# Reading nanobody mutations against a ChbG/HpnK family deacetylase

The nanobody studied here covered a patch of helices and loops on a ChbG/HpnK family deacetylase from Enterococcaceae, where aromatic side chains lay among charged ones. All structures were computer models, and every effect on binding was predicted from them rather than measured.

Target sequence: MMHCIKKRFQMKAEHYLIVSADDFGLVPSVTEGIIEGLSNGCITETNYIATSDYCVEAARLAKINQINHMGIHLNLEIGRSCYNGSKLPNEIMIVGTSEYYEWVEKEFFAQCEYLLNQGLILTHLTYHKNIIIDYKMADIIIKIAQFYDVPIRRVTDERLNTYLTNAGIKMPDKRISNVVGIDYSINYLYESLKISNGNNSSVVEVICHPGYLSEELSKVSSLDTSRLKELKLFTDLQTICMIRKEGYKLKNYSILGEK

Starting nanobody: EVQLVESGGGLVQPGGSLTLSCAASGFTSGIRLMAWYRQAPGKKRELVAGVSSGGLTYYMDSVKGRFTISRDNAKNSVYLQMNSLRAEDTAVYYCAALVFNGERSLYWGQGTLVTVSS

Predicted complex (target, then binder):
């Protein structure tokens, strides 16, 4: 009797998938591939590199293709500092000093502002490589996320994720990314996306690096043939059908920003 | 429609002070962030100072200790007290507001000119 009443009031669990393409603006062939995945595939989100030589043209192409909202891809190694124009990585400052963290804070704010100056709208924070590795870096992320009132990508260290969520910062419940040495395939995605707690709603982020090949890409990234493979994966109708069959609704980061 | 109206710009000598004001009207949801940007001739627009609805503030380095941002949530207004003004503070100053109304929207005022010259 009490069990029946409880069942009658239970809301249906909702499962959301964000398919997030990193490195928007790295080089033109990557930007073109990401736009293809957004237009004709199941990619739902992209993340802007503000420090590359190609970032202004990428922002122009985004607006032409009606892509006005995106994340920042915060980074400390690609291109030139948005704060002062110096080459990245910063080889002058000693990592772990207070001067280094003051620099990082200024640089990350400058990268966010660079995105806004292109006429884009900032929706969330993401990271190039695992750069959020201590509580001082987490404090910088808290400041930026609170100032812009945006969610963030889940970091790899779960202690730091707990620290960030205790500060009120919103993030996906789970992240799925490529693992070195494992083929990033439809079977890998299927196994990674299985819903283990069907009674609780969830937001999952799948991270991908789609793109077309080019000479420019070969100069700046060892991820070139894998990018084309990932573009094919996330534009394949079988991938889209599998995602739906597993009970996911495709969304972008806006699902986390409204509260 | 949301409107942002700036006032308080003008001509001032180096070392002088000005207060910029921005009044927001015509919106149906709370303003998450209010900020002052500036754009000098030939330069990109840059964030000068910002304040969240919860009172968190940001200042660019060159204005820390000289400028103070404040916000009156009841009036939907933001203020920038500018002290110890320098020639390099000469710019058009823009009020900006971040609003959630189903999606994120960033609104801009028309700008107010601040000229610091002897």
């Amino acid at each position: 009797m009490m069990h029946c009443i409880k069942k009658r009031f239970q809301m249906k669990a909702e499962h959301y998938l964000i398919v997030s393409a990193d490195d928007f603006g790295l080089v033109p062939s990557v930007t073109e591939g990401i736009i293809e995945g957004l237009s004709n595939g199941c990619i739902t989100e992209t993340n802007y590199i503000a420090t590359s030589d190609y970032c202004v043209e990428a922002a122009r192409l985004a607006k032409i293709n009606q892509i006005n909202h995106m994340g920042i891809h915060l980074n400390l190694e690609i291109g030139r500092s948005c704060y002062n124009g110096s080459k990245l990585p910063n080889e002058i400052m000693i990592v772990g000093t207070s001067e280094y963290y003051e620099w990082v804070e200024k640089e990350f704010f400058a990268q966010c502002e660079y995105l806004l100056n292109q006429g884009l709208i900032l929706t969330h924070l993401t990271y190039h490589k695992n750069i959020i590795i201590d509580y001082k870096m987490a404090d910088i992320i808290i400041k930026i996320a609170q100032f812009y009132d945006v969610p963030i990508r889940r970091v790899t260290d779960e202690r730091l994720n707990t620290y960030l969520t205790n500060a009120g910062i919103k993030m996906p419940d789970k992240r799925i990314s490529n693992v070195v040495g494992i083929d990033y395939s439809i079977n890998y995605l299927y196994e990674s996306l299985k819903i283990s707690n069907g009674n609780n709603s969830s937001v999952v982020e799948v991270i991908c690096h789609p793109g077309y090949l080019s000479e420019e890409l070969s100069k700046v990234s060892s991820l070139d043939t894998s990018r084309l493979k990932e573009l094919k994966l996330f534009t394949d109708l079988q991938t889209i059908c599998m995602i739906r069959k597993e009970g996911y609704k495709l969304k972008n980061y806006s699902i986390l920003g409204e509260k | 429609e949301v409107q942002l109206v700036e006032s308080g710009g003008g001509l001032v000598q180096p070392g002088g002070s000005l207060t910029l004001s921005c009044a927001a009207s015509g919106f149906t949801s709370g303003i998450r962030l209010m900020a002052w940007y500036r754009q000098a001739p030939g330069k990109k627009r840059e964030l000068v100072a910002g304040v969240s609805s919860g009172g968190l503030t940001y200042y660019m380095d060159s204005v820390k200790g000289r400028f103070t941002i404040s916000r009156d949530n009841a009036k939907n207004s933001v203020y920038l007290q500018m002290n110890s003004l320098r020639a390099e503070d000469t710019a058009v100053y823009y009020c900006a507001a971040l609003v959630f109304n189903g999606e994120r929207s960033l609104y801009w005022g028309q700008g107010t000119l601040v000229t610091v010259s002897s």

Numbering runs sequentially along each chain, not by an antibody scheme. Each mutant was compared with the parent sequence, meaning the best design up to that point.

## 1. R104K

The binder's Arg104, in CDR3, hydrogen-bonded to the backbone of target Leu122, Tyr148 and Asp149, made a backbone hydrogen bond to His69 and rested against Thr123. Lysine was predicted to be severely damaging. No reliable binding arrangement emerged, suggesting that positive charge alone could not replace arginine's branched array of hydrogen-bond donors.

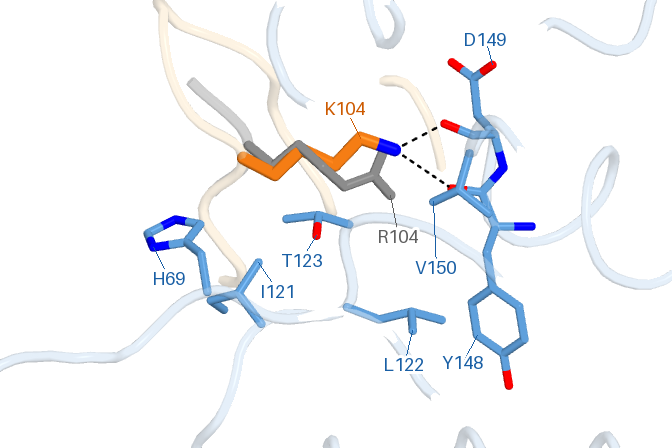
R104K, with the old side chain gray, the new one orange and target residues, including His69, Leu122 and Asp149, blue. Only one of the repeated predictions is pictured each time, with dashes for its possible hydrogen bonds; only those that persist from model to model count as bonds in the text.

## 2. Y58G

Tyr58 in the binder's CDR2 lay against target Phe109 and Phe147. The glycine mutant was predicted to bind far worse and could not be placed with confidence. Removing the side chain probably left both target rings poorly covered.

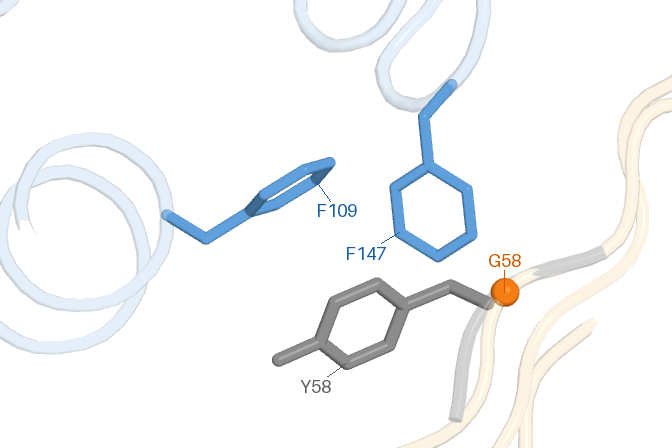
Y58G beside target Phe109 and Phe147.

## 3. R104P

Proline replaced the CDR3 arginine that bonded to the target's backbone. This was expected to hurt greatly, and the modelled complex was uncertain. Proline has no hydrogen-bond donor and may also have distorted the loop.

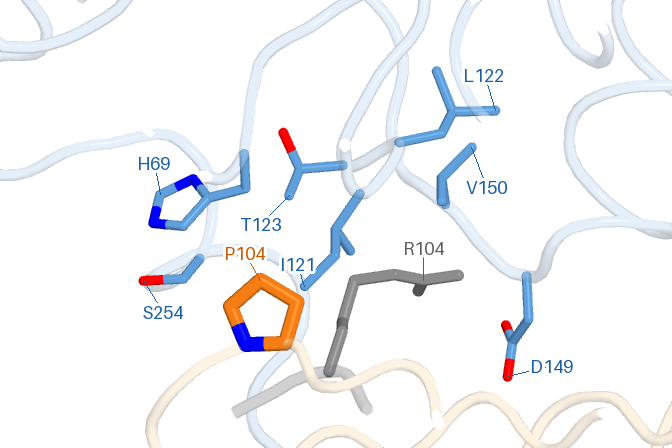
R104P near target His69, Leu122, Thr123 and Asp149.

## 4. G50W

The binder's Gly50, in CDR2, only grazed target Phe147. Tryptophan was predicted to be highly damaging, with no dependable fit. There was probably too little room for its double ring.

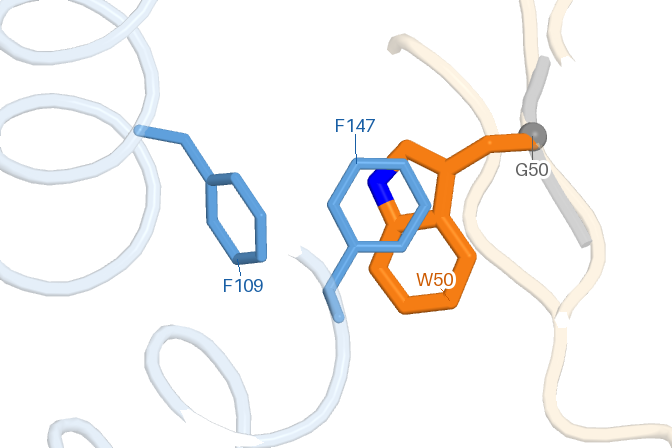
G50W laid onto the parent's pose, beside target Phe109 and Phe147.

## 5. R104S

Serine took the place of binder Arg104, which reached target Leu122, Tyr148 and Asp149. Much worse binding was predicted, and the nanobody's position became unclear. Although polar, serine was presumably too short to bridge those residues.

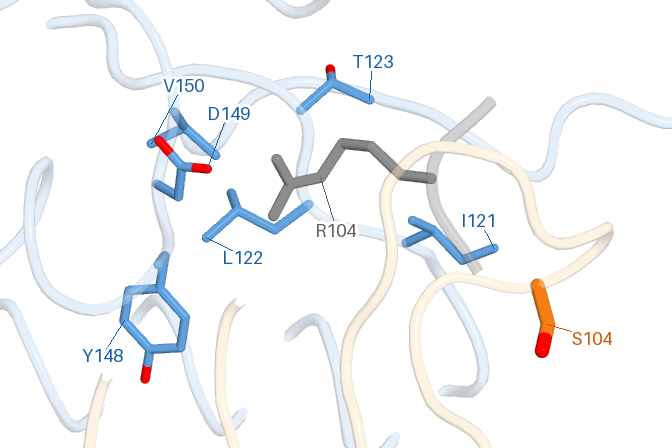
R104S laid onto the parent's pose, near target Leu122, Tyr148 and Asp149.

## 6. L33S

Leu33 in the binder's CDR1 leaned on target Phe147. Serine was expected to hurt badly and yielded no convincing complex. It likely offered too little nonpolar surface to the aromatic ring.

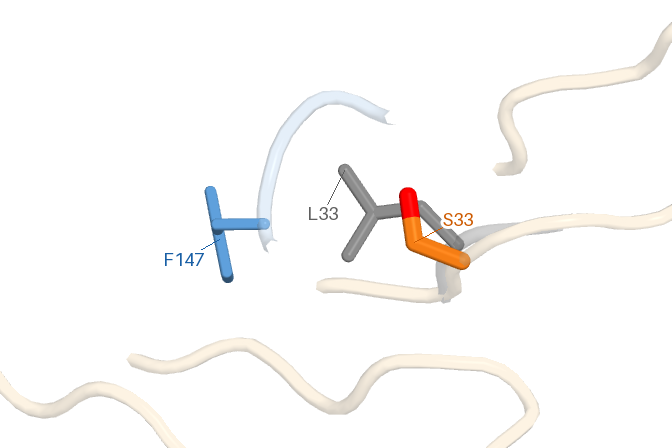
L33S laid onto the parent's pose, beside target Phe147.

## 7. L106E

The binder's Leu106, in CDR3, lightly brushed target Leu116. The glutamate mutant was predicted to bind far worse, without a well-defined orientation. So slight a contact did not explain the loss, though placing a charge beside a hydrophobic residue may have been costly.

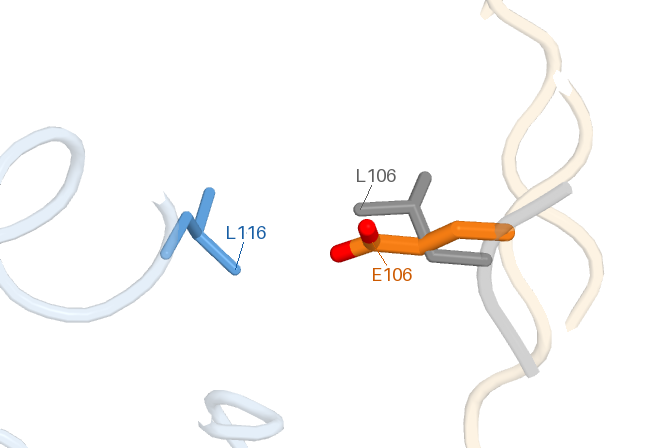
L106E beside target Leu116.

## 8. Y58Q

Glutamine replaced the CDR2 tyrosine that covered target Phe109 and Phe147. The mutation was predicted to be advantageous and entered the parent sequence. Gln58 kept both contacts, while binder Arg32 gained a hydrogen bond to the backbone of target Gly257, and binder Leu33 reached target Tyr148. A slimmer side chain may have let CDR1 settle closer while preserving packing that glycine could not supply.

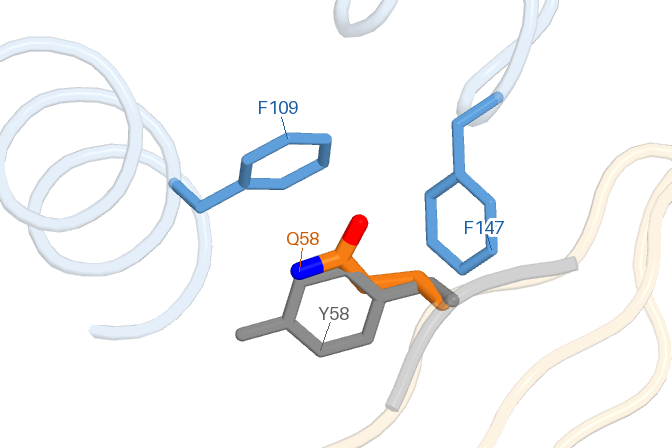
Y58Q beside target Phe109 and Phe147.

## 9. L56V

Leu56 in the binder's CDR2 sat against target Gln146. The valine mutant was predicted to bind better and became the parent sequence. Val56 touched both Gln146 and Phe147, and binder Ser52 now also met Phe147. The shorter, branched side chain perhaps allowed CDR2 to fit more snugly around that ring.

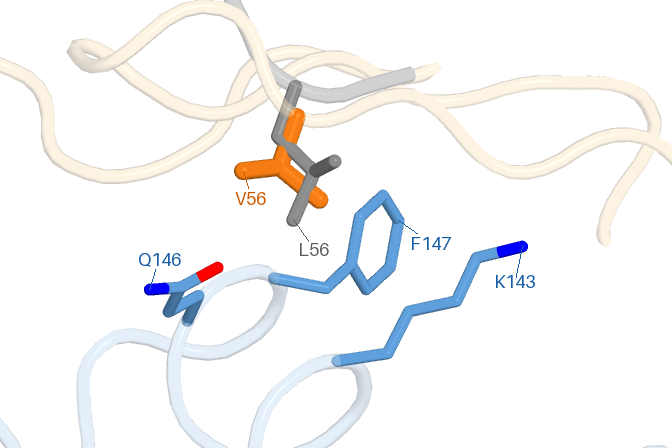
L56V near target Lys143, Gln146 and Phe147.

## 10. G102D

Gly102 in the binder's CDR3 had no consistent contact with the target. Aspartate was predicted to be strongly damaging. It found no steady partner either, but binder Arg104 lost its bonds to target His69 and Leu122, and binder Phe100 left target Glu258. New contacts from binder Arg32 and Ser105 apparently did not compensate. Glycine's flexibility may have permitted the loop shape that positioned its neighbors.

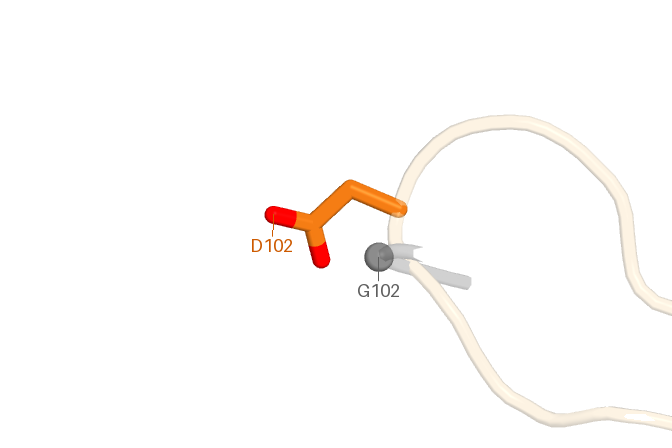
G102D, with no target residue close enough to be drawn.

## 11. L33V

The binder's Leu33 now contacted target Phe147 and Tyr148. Shortening it to valine was expected to hurt substantially. Val33 still touched both rings, but binder Ser52 lost target Phe147, and binder Arg32 and Arg104 lost bonds to the target backbone at Gly257 and Leu122, respectively. Keeping the local packing with valine may have shifted the wider interface.

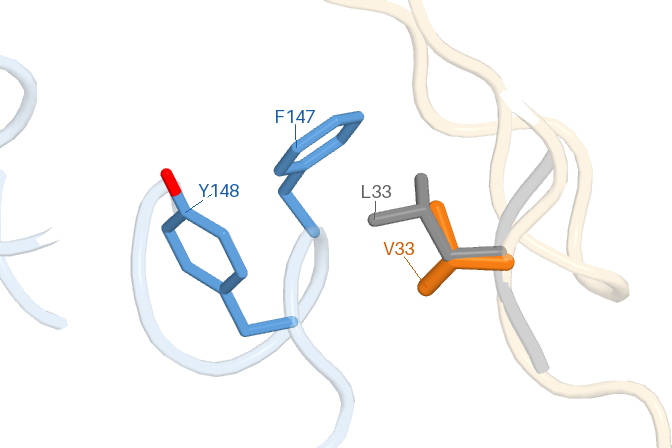
L33V beside target Phe147 and Tyr148.

## 12. R104N

Binder Arg104 still bonded to target His69, Leu122, Tyr148 and Asp149. With asparagine there, the nanobody was predicted to bind far worse. Asn104 merely skimmed target Ile121, and binder Phe100 lost target Glu258, although binder Arg32 gained a bond to the backbone of Asp149. The amide could donate hydrogen bonds but probably lacked the reach.

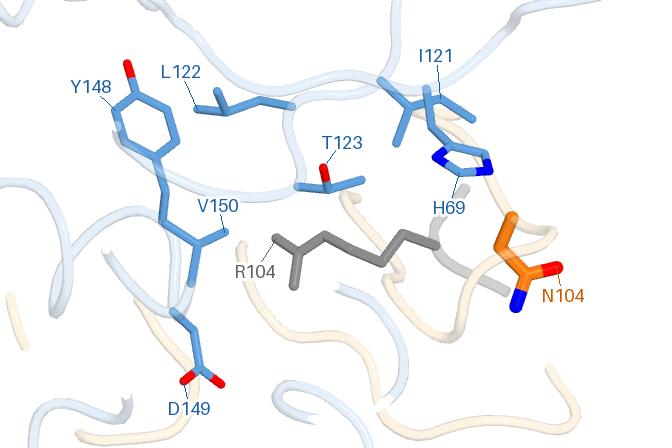
R104N near target His69, Ile121, Leu122, Tyr148 and Asp149.

## 13. Q58H

The binder's Gln58 lay against target Phe109 and Phe147. Histidine was expected to help and was carried into the parent sequence. Its partners were the same, so the contacts alone did not explain the gain. A compact ring may have combined aromatic packing with an easier fit than tyrosine's.

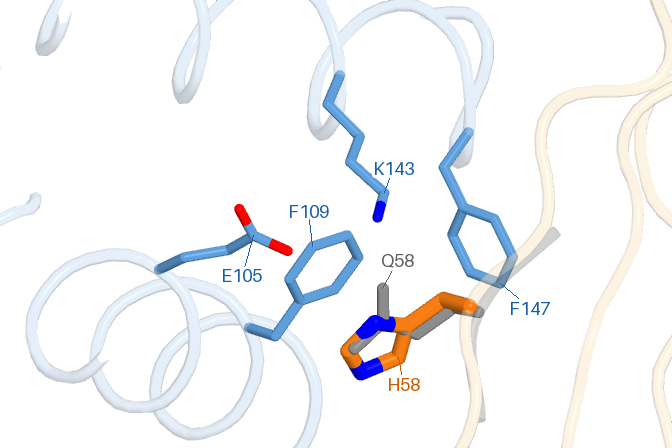
Q58H near target Glu105, Phe109, Lys143 and Phe147.

## 14. F100K

Phe100 in the binder's CDR3 rested on target Glu258. Lysine was predicted to be damaging. It formed no salt bridge with that glutamate and only grazed Gly257. Binder Ser105 gained contacts with target Gly119 and Leu120, but binder Arg32 lost its salt bridge to target Asp149 and its bond to Gly257, and binder Arg104 lost target His69. The ring had probably helped to hold these neighbors in place.

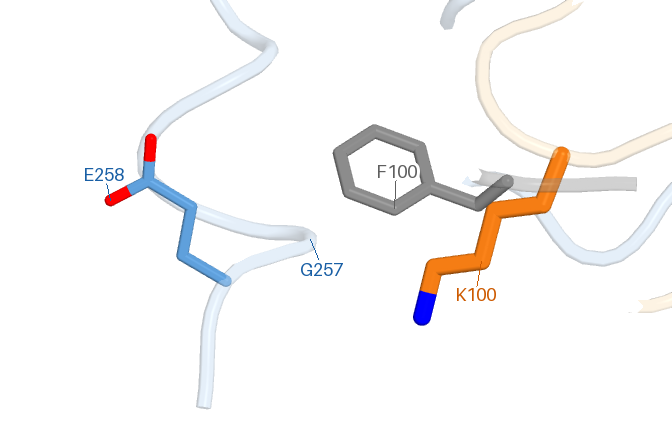
F100K beside target Gly257 and Glu258.

## 15. L98Y

Leu98 in the binder's CDR3 made marginal contact with target Tyr148. Tyrosine was predicted to be tolerated, with no clear benefit, so the parent sequence stayed unchanged. Tyr98 met target Leu116, while binder Phe100 added target Ser254 and Gly257, and binder Arg104 added target Val150. The cost of accommodating a larger side chain may have offset the extra packing.

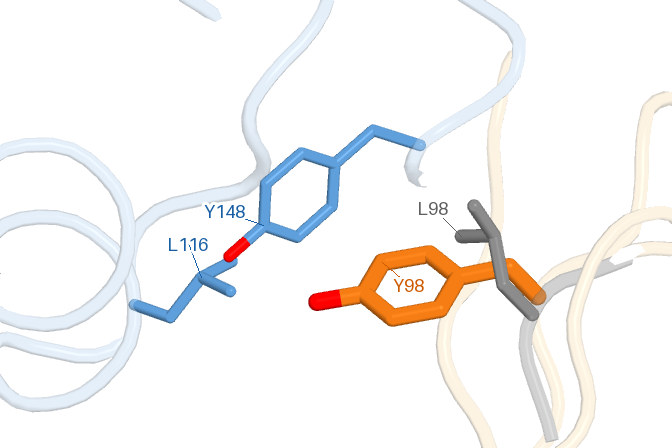
L98Y near target Leu116 and Tyr148.

## 16. L33T

Threonine replaced the CDR1 leucine that touched target Phe147 and Tyr148. Predicted binding was about the same, and the parent sequence kept leucine. Thr33 packed against Phe147 and hydrogen-bonded to its backbone. Binder Phe100 and Arg104 gained packing, though Arg104 lost its bond to target Tyr148. Threonine's methyl and hydroxyl together may have compensated for leucine, whereas serine and valine each offered only one of those features.

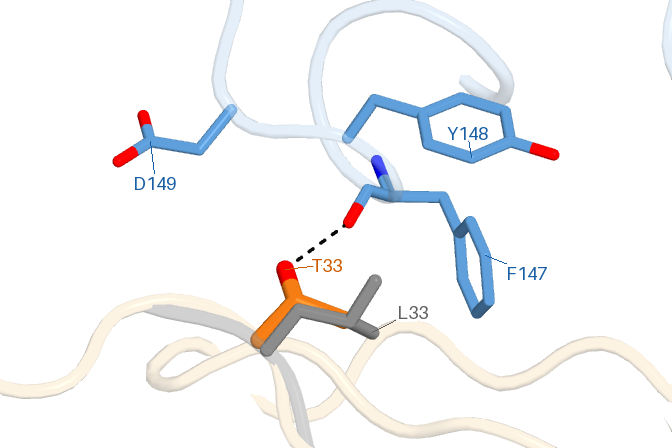
L33T near target Phe147, Tyr148 and Asp149.

## What the predictions favor

The best design carried L56V+Y58H, with histidine reached by way of glutamine, and was predicted to bind far better than the starting nanobody.

Final nanobody: EVQLVESGGGLVQPGGSLTLSCAASGFTSGIRLMAWYRQAPGKKRELVAGVSSGGVTHYMDSVKGRFTISRDNAKNSVYLQMNSLRAEDTAVYYCAALVFNGERSLYWGQGTLVTVSS

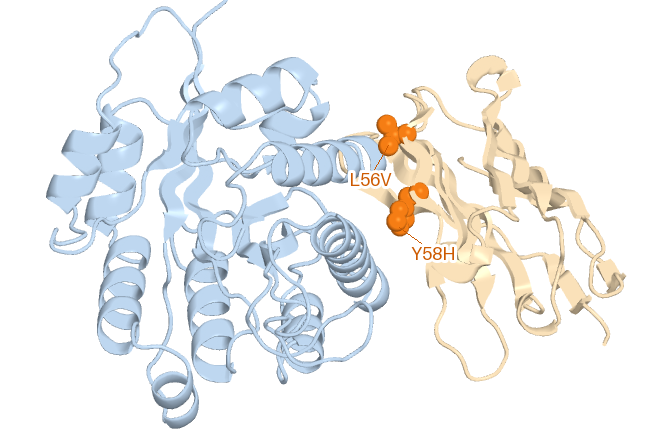
The final complex, with the target pale blue, the binder pale orange and the L56V+Y58H side chains as orange spheres.

The predictions favor a binder that closely surrounds target Phe147 and its aromatic neighbors with moderately sized side chains: leucine or threonine at 33, valine at 56 and histidine at 58, with glycine at 50 leaving room. They also favor arginine at binder position 104 to bond with the target's backbone, supported in CDR3 by Phe100, Gly102 and Leu106. The framework contributed further contacts that no mutation tested: binder Tyr37 bonded to target Glu113, binder Leu47 lay against target Glu113 and Phe147, and binder Asp61 paired with target Lys106 and Tyr83.

In the binder, the predictions argue against replacing Arg104, even with lysine, and against tryptophan at 50, glycine at 58, serine or valine at 33, and the charged residues tried at 100, 102 and 106. Overall, they favor a closer CDR2 fit that leaves the polar contacts of binder Arg32 and Arg104 intact.